Student: The target is a LAGLIDADG homing endonuclease domain-containing protein from Oscillospiraceae. How does a 63-residue minibinder cover a largely greasy helical surface dotted with charged and polar groups?

Target: MKMNKEVCSFMNTISYIMRSDGYYLLHVSKKDDVNRHKILAGYYDDKYVYFIPSVVIAANDMVSFAEKERKVNMQRVLRQLARWSFIKSTKHKSGEVRYRLEKRIGKTRYRYITFHKNIFLIWIAKEMLGWV

Starting binder: SERLLKQAPKQVKVFEKIMKIRKNSKKGDKKAEKKIRKLKRKFKELWNEFEDIMDEEMKAQEQ

Folding the sequences together gives this model.
Amino acid sequence: MKMNKEVCSFMNTISYIMRSDGYYLLHVSKKDDVNRHKILAGYYDDKYVYFIPSVVIAANDMVSFAEKERKVNMQRVLRQLARWSFIKSTKHKSGEVRYRLEKRIGKTRYRYITFHKNIFLIWIAKEMLGWV
Amino acid sequence: SERLLKQAPKQVKVFEKIMKIRKNSKKGDKKAEKKIRKLKRKFKELWNEFEDIMDEEMKAQEQ
């Protein structure tokens, strides 16, 4: 079974953000350490990485345009990531599944794409070790 | 799935060992290079298992 092209595109965007000097992540305990010269892509703690969806979507659009690829269907990508437990999701009684989860960091309440940190880390490690 | 979540810490530990050796060794240290090669092979084996689980779960989803 080949990995879905849209999922690969999204995960390539995550890798791009992590390698780029234009983006940064903040530890949740250092939420006030803002860098005005970079784009805050999200936050992290011991268990999770919390990505700001608008930042990730914009980065994916930019990467897709540069590679002349079609825009991904974000709901379809997030659904697959949730099925693999790469990201957290919640299911309401109505049957609706949500892939952007509310979290308060400081005074700001926002909905994040929440990655399990260990899965995020092995994906990055695979890229750093250089055989895919 | 819980299988992927349980697998991932094993791989993170291997990666952390590689990075520690790189931090603590000098270039040209043949003993360190040999250890890193063994750990990279172990990481690749674990990654292949991770991919197998992903493939199994994709097939189970039925298209």

Tutor: It lays two helices along that surface, from the target's Trp84 across Ile119 and Ile122 to Leu129. All structures and binding effects here are computed, not measured. Each round makes substitutions in the reference, the best binder so far.

Student: Would Met58→Leu hurt how this binder sticks?

Tutor: No, it should help, and it becomes the reference. Late in helix 2, methionine lies against target Gln80 and Trp84; leucine keeps Trp84 and trades Gln80 for Asn4. Its less flexible side chain may settle more readily against the ring.

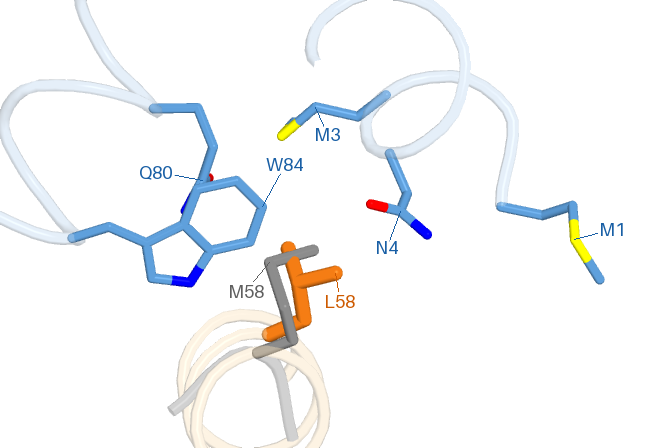
Met58→Leu near target Asn4, Gln80 and Trp84, with the old side chain gray, the new one orange and target residues blue. Each close-up shows one of several predicted models, with close polar atoms joined by dashes; the text counts only contacts that most of the models share.

Student: Is the variant with Ser1→Met, Glu57→Asp and Leu58→Asn predicted to bind more strongly?

Tutor: No, it appears weaker. Asp57 gains a salt bridge to target Arg83, but the binder's first residue loses its backbone hydrogen bond with Trp84. Asn58 also leaves that ring, hydrogen-bonding to the target's Lys2 backbone. The new polar contacts may not repay these losses.

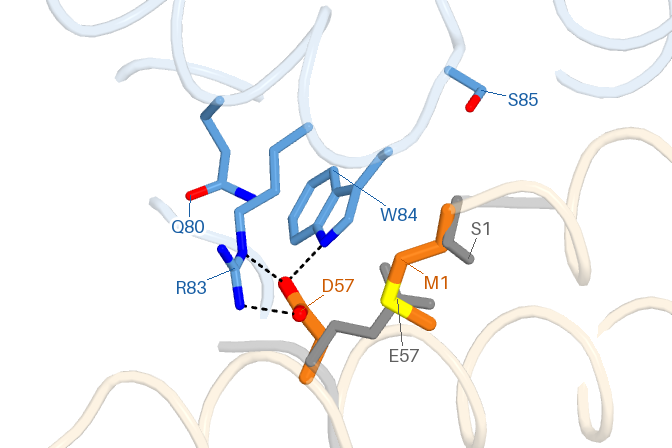
Ser1→Met and Glu57→Asp near target Arg83, Trp84 and Ser85.

Student: Does Glu2→Tyr make a better binder?

Tutor: No, it's predicted to be about the same. At the start of helix 1, either side chain only grazes target Ser85, so the ring adds little.

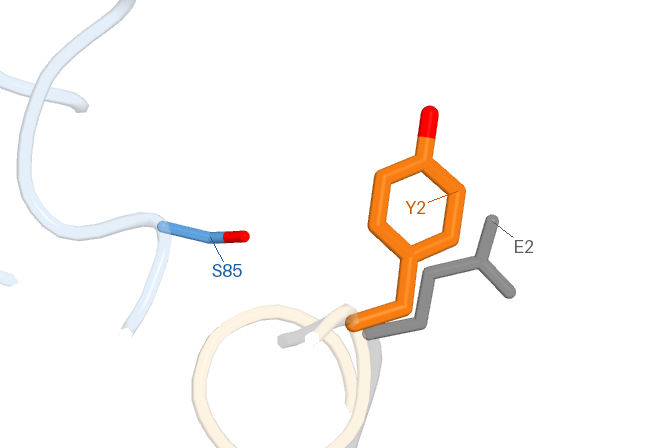
Glu2→Tyr beside target Ser85.

Student: Would Phe15→Ile, Phe43→Glu and Phe50→Val hurt binding?

Tutor: Yes, they're predicted to hurt badly, and no reliable bound arrangement emerges. In the reference, Phe15 on helix 1 and Phe43 on helix 2 share target Ala125 and Leu129, while Phe50 covers Phe86, Ile119 and Ile122. Losing three rings and adding a charge probably undermines this hydrophobic face, though I can't apportion the blame.

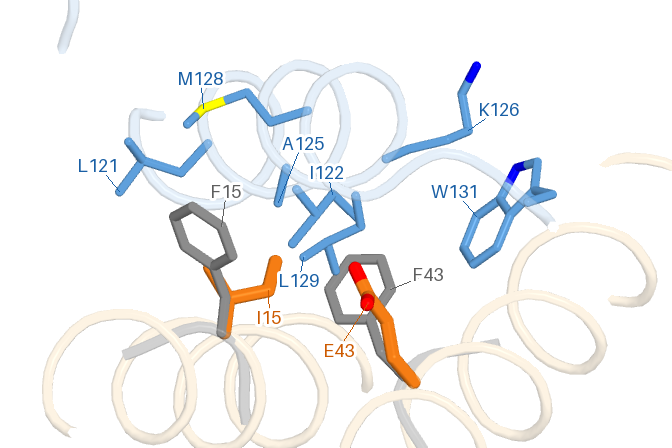
Phe43→Glu and Phe15→Ile, overlaid on the earlier pose near target Ile122, Ala125 and Leu129.

Student: Is the Pro9→Lys variant predicted to bind more strongly?

Tutor: Yes, it appears stronger, and it becomes the reference. Both residues merely brush target Asn118, so contacts don't explain it. Proline lacks the backbone NH that a helix uses for hydrogen bonding, so replacing it may steady helix 1.

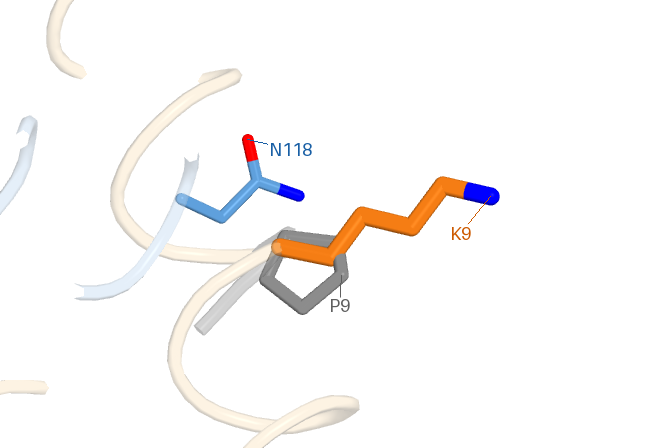
Pro9→Lys beside target Asn118.

Student: Do Leu4→Gly, Phe43→Val and Phe50→Lys make a better binder?

Tutor: No, a far worse one in the prediction, with no trustworthy placement. Glycine removes the side chain that meets target Trp84, valine shrinks the one spanning Ile122 to Trp131, and lysine brings charge to the patch around Phe86. Any of these could be responsible.

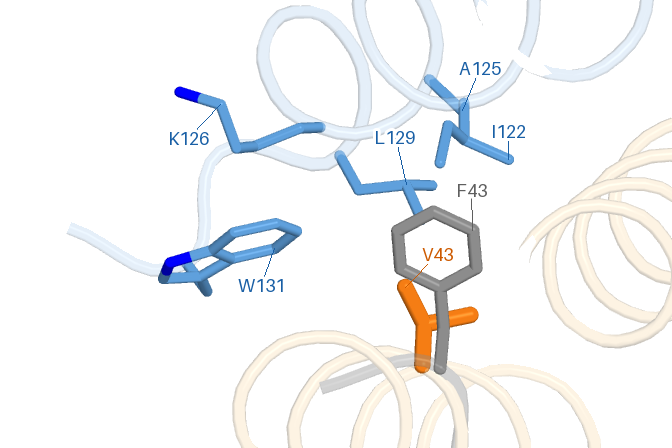
Phe43→Val, overlaid on the earlier pose near target Ile122, Ala125, Lys126 and Leu129.

Student: Would Gln11→Met, Trp47→Met and Leu58→Gln hurt?

Tutor: Yes, they're predicted to. Met11 touches target Ile122 as glutamine does. Midway along helix 2, Met47 retains target Lys126 and Trp131 but loses Ile122 and Trp123, and Gln58 keeps Trp84 but loses Met3. Thinner hydrophobic coverage is a plausible cause, with no single substitution isolated.

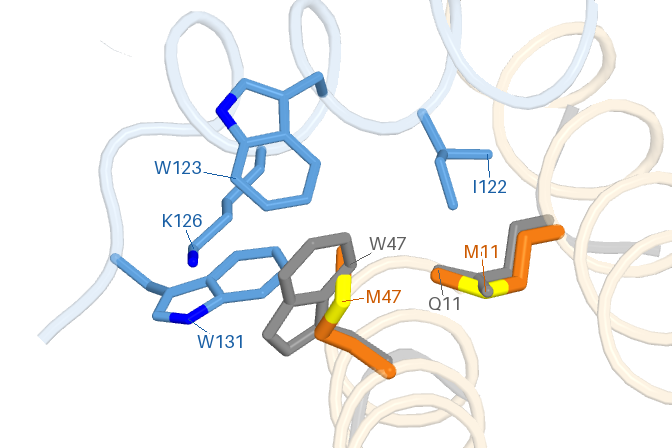
Trp47→Met and Gln11→Met near target Ile122, Trp123, Lys126 and Trp131.

Student: Is Trp47→Glu alone predicted to strengthen binding?

Tutor: No, it appears to weaken it greatly. Glutamate forms a salt bridge with target Lys126 but gives up Ile122, Trp123 and Trp131. An ion pair, with its cost in shed water, seems a poor exchange for that nonpolar contact.

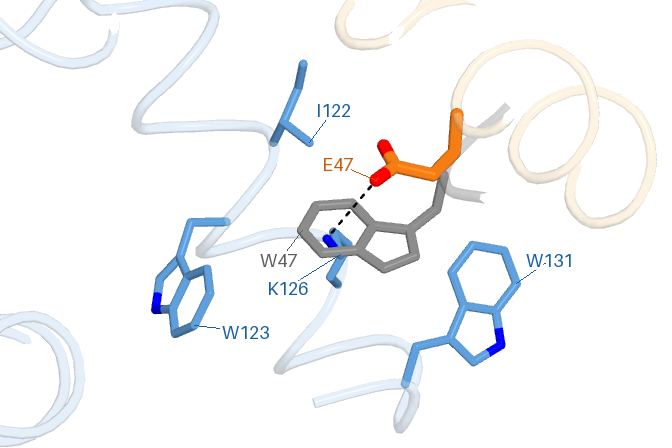
Trp47→Glu near target Ile122, Trp123, Lys126 and Trp131.

Student: Does Phe50→Ile make a better binder?

Tutor: No, it's expected to be much worse. Of target Phe86, Ile119 and Ile122, isoleucine reaches only the last. Being hydrophobic is apparently not enough; this spot seems to need the ring's breadth.

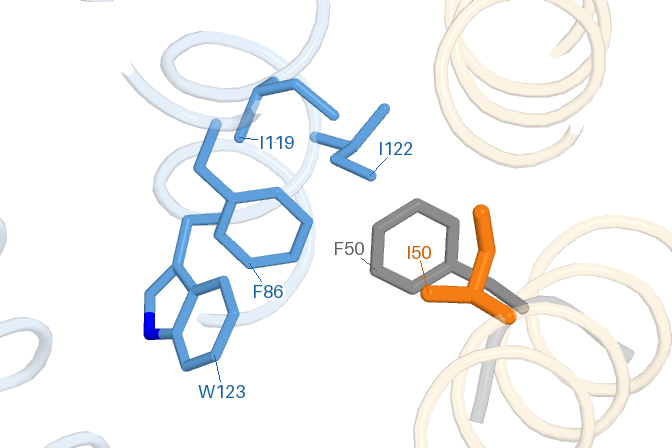
Phe50→Ile near target Phe86, Ile119 and Ile122.

Student: Would Phe15→His hurt?

Tutor: Yes, it's predicted to hurt a lot. Histidine keeps target Ala125 but loses Met128 and Leu129, and the binder's Ile18 also slips off Leu129. A small polar ring probably suits this greasy patch poorly.

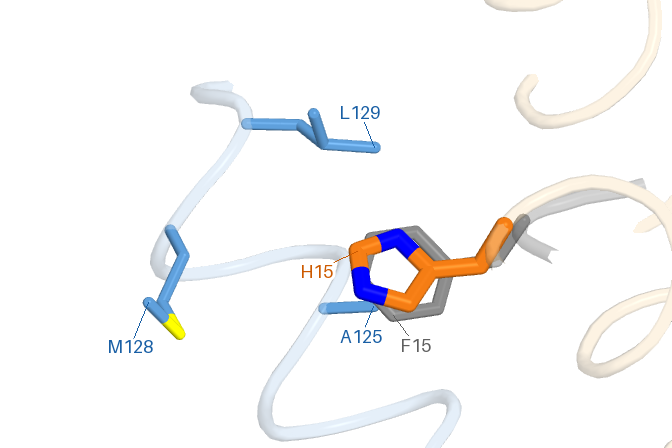
Phe15→His near target Ala125, Met128 and Leu129.

Student: Is the Leu5→Tyr variant predicted to bind more strongly?

Tutor: No, it appears far weaker. Leucine fits against target Ser85, His116 and Ile119. Tyrosine adds a hydrogen bond to His116, but the binder's Ser1 loses its hydrogen bonds to target Trp84 and Ser85, and Leu4 comes off Trp84. The larger ring may push the start of helix 1 aside.

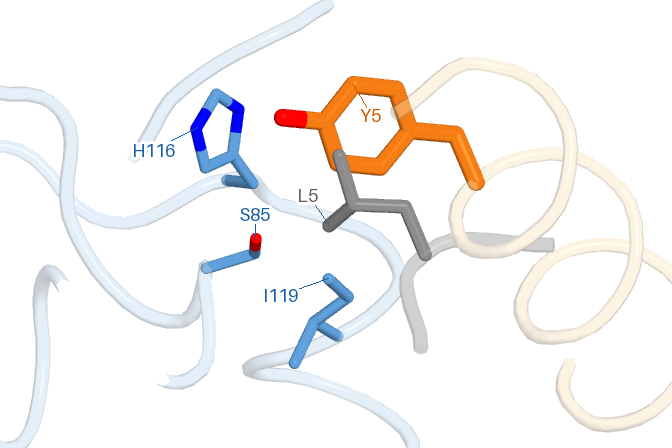
Leu5→Tyr near target Ser85, His116 and Ile119.

Student: Do Leu4→Val, Lys40→Leu and Gln61→Arg make a better binder?

Tutor: No, the prediction is far worse, and the binder's position becomes uncertain. In the reference, Leu4 meets target Trp84, Lys40 meets Leu129, and Gln61, near the end of helix 2, hydrogen-bonds to Gln80 and rests on Arg83. Shorter reach at position 4 or repulsion between arginines could contribute.

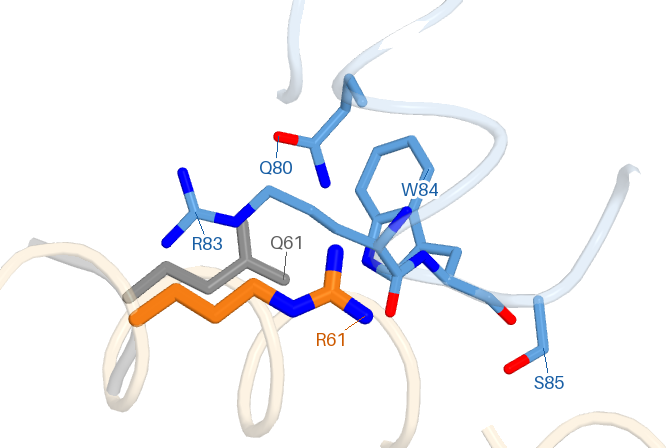
Gln61→Arg, overlaid on the earlier pose near target Gln80 and Arg83.

Student: Would Phe15→Tyr, Ile18→Val and Gln61→Glu hurt?

Tutor: No, there's likely no real effect. On helix 1, Tyr15 keeps target Ala125, and both it and Val18 shift from Leu129 to Trp131. Glu61 exchanges the hydrogen bond to target Gln80 for a salt bridge with Arg83. Gains and losses may cancel, and the reference stays.

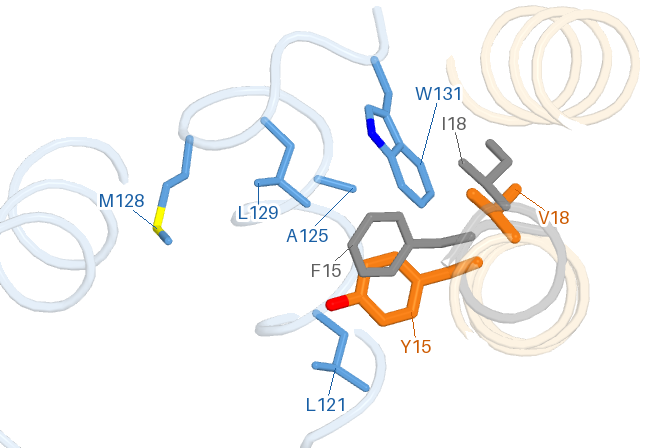
Phe15→Tyr and Ile18→Val near target Ala125, Leu129 and Trp131.

Student: Is the variant with Phe15→Leu, Lys44→Met and Trp47→Met predicted to bind more strongly?

Tutor: Yes, it appears to, and all three enter the reference. Leu15 keeps target Ala125 and takes up Ile122 in place of Met128 and Leu129. Met44, on helix 2, covers Leu129, whereas lysine lies against Trp131. Met47 holds Ile122, Trp123 and Lys126, losing only Trp131. The binder's Ile18 and Arg22 also reach target Val132.

Student: But Trp47→Met also appears in a weaker variant.

Tutor: There it misses Ile122 and Trp123, so its fit seems to depend on the accompanying substitutions. These three nonpolar side chains may repack together, and none earns the credit alone.

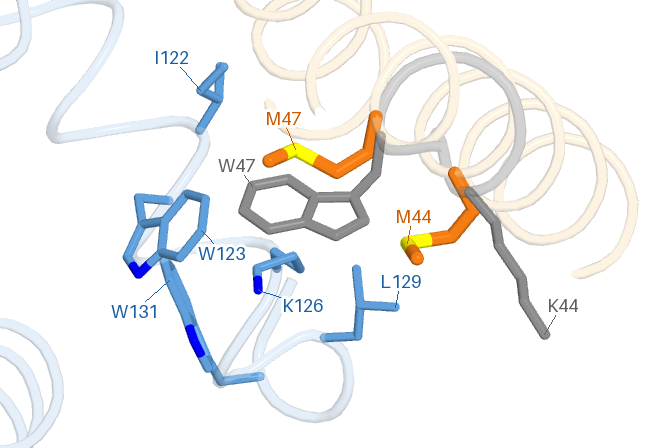
Trp47→Met and Lys44→Met near target Ile122, Trp123, Leu129 and Trp131.

Student: Does Leu4→Val by itself make a better binder?

Tutor: No, it's predicted to be much worse. Valine loses target Trp84 and only skims Ser85 and Ile119, while the binder's Leu5 and Ala8 lose contacts too. Leucine's length seems to matter, consistent with both earlier variants that shorten it.

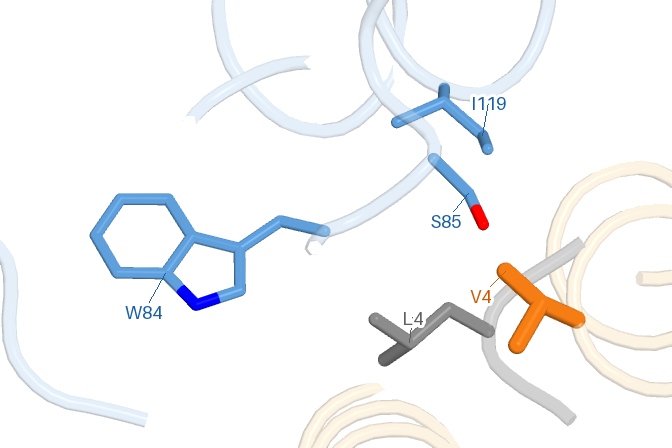
Leu4→Val near target Trp84, Ser85 and Ile119.

Student: Would Asp55→Glu hurt?

Tutor: Yes, it's predicted to hurt severely. On helix 2, aspartate hardly meets the target's Lys2, and glutamate hardly meets its Met1. The binder's Leu4, Leu5 and Ala8 each lose a contact, but the local contacts don't explain why one extra methylene does this.

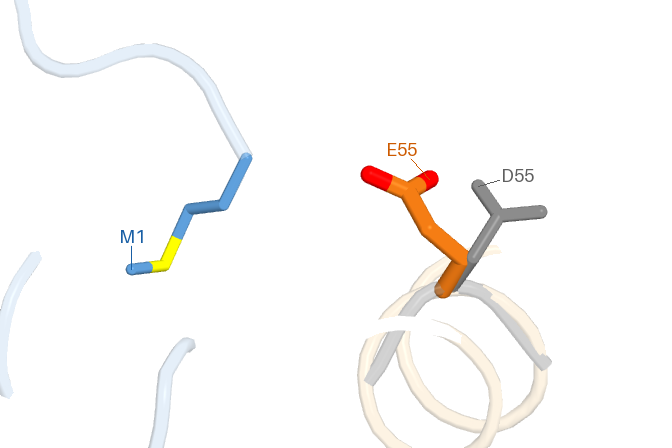
Asp55→Glu near target Met1, with the earlier binder overlaid on the new pose.

Student: Is the Met19→Ile variant predicted to bind more strongly?

Tutor: No, it appears comparable, so methionine stays. Neither side chain at this helix 1 position keeps a lasting contact with the target, which probably explains the tolerance.

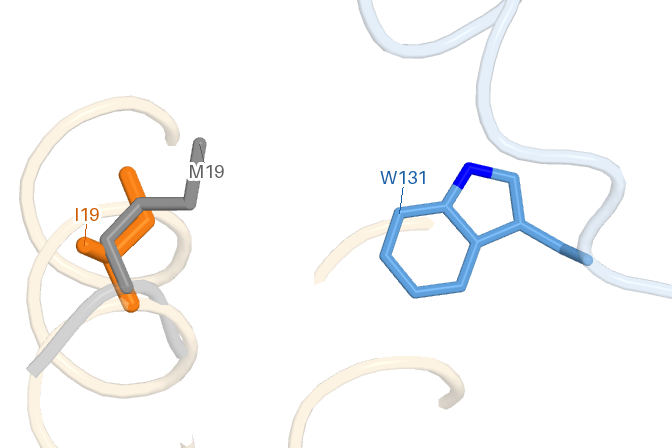
Met19→Ile shown with target Trp131.

Student: Does Leu5→Phe make a better binder?

Tutor: No, a far worse one, by prediction. Phenylalanine holds none of leucine's contacts with target Ser85, His116 and Ile119. As with tyrosine, the binder's Ser1 loses its hydrogen bond to Ser85 and Leu4 leaves Trp84, suggesting that a ring is too bulky here.

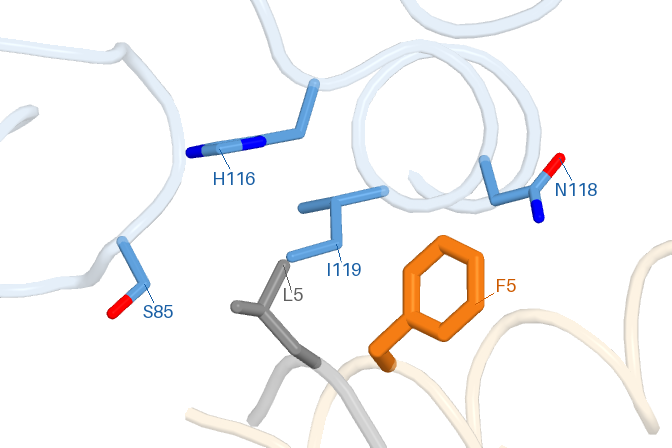
Leu5→Phe near target Ser85, His116 and Ile119.

Student: Which design comes out best overall?

Tutor: The one carrying Pro9→Lys, Phe15→Leu, Lys44→Met, Trp47→Met and Met58→Leu. It is predicted to bind far better than the start, with a confidently modelled interface.

Final binder: SERLLKQAKKQVKVLEKIMKIRKNSKKGDKKAEKKIRKLKRKFMELMNEFEDIMDEELKAQEQ

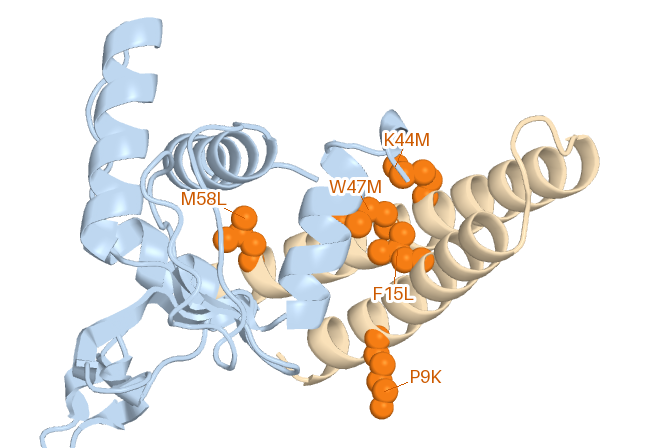
The final complex, with the target pale blue, the binder pale orange and side chains that differ from the start as orange spheres.

Student: So what does this target want from a binder?

Tutor: The predictions favor a continuous, well-fitted hydrophobic face. Around target Trp84, that means leucines at binder positions 4 and 58, with Leu5 against His116 and Ile119, and the broad ring of Phe50 over Phe86, Ile119 and Ile122. From target Ile122 to Leu129, they favor Phe43 with nonpolar neighbors, best as the combination of Leu15, Met44 and Met47. At the edges, the binder's Ser1, Arg22 and Gln61 supply hydrogen bonds, and position 9 does better with lysine than proline.

They disfavor shortening Leu4, rings at position 5, isoleucine at 50, histidine at 15, glutamate at 47 and, for unclear reasons, glutamate at 55. Above all, they argue against giving up hydrophobic packing to gain a salt bridge or hydrogen bond.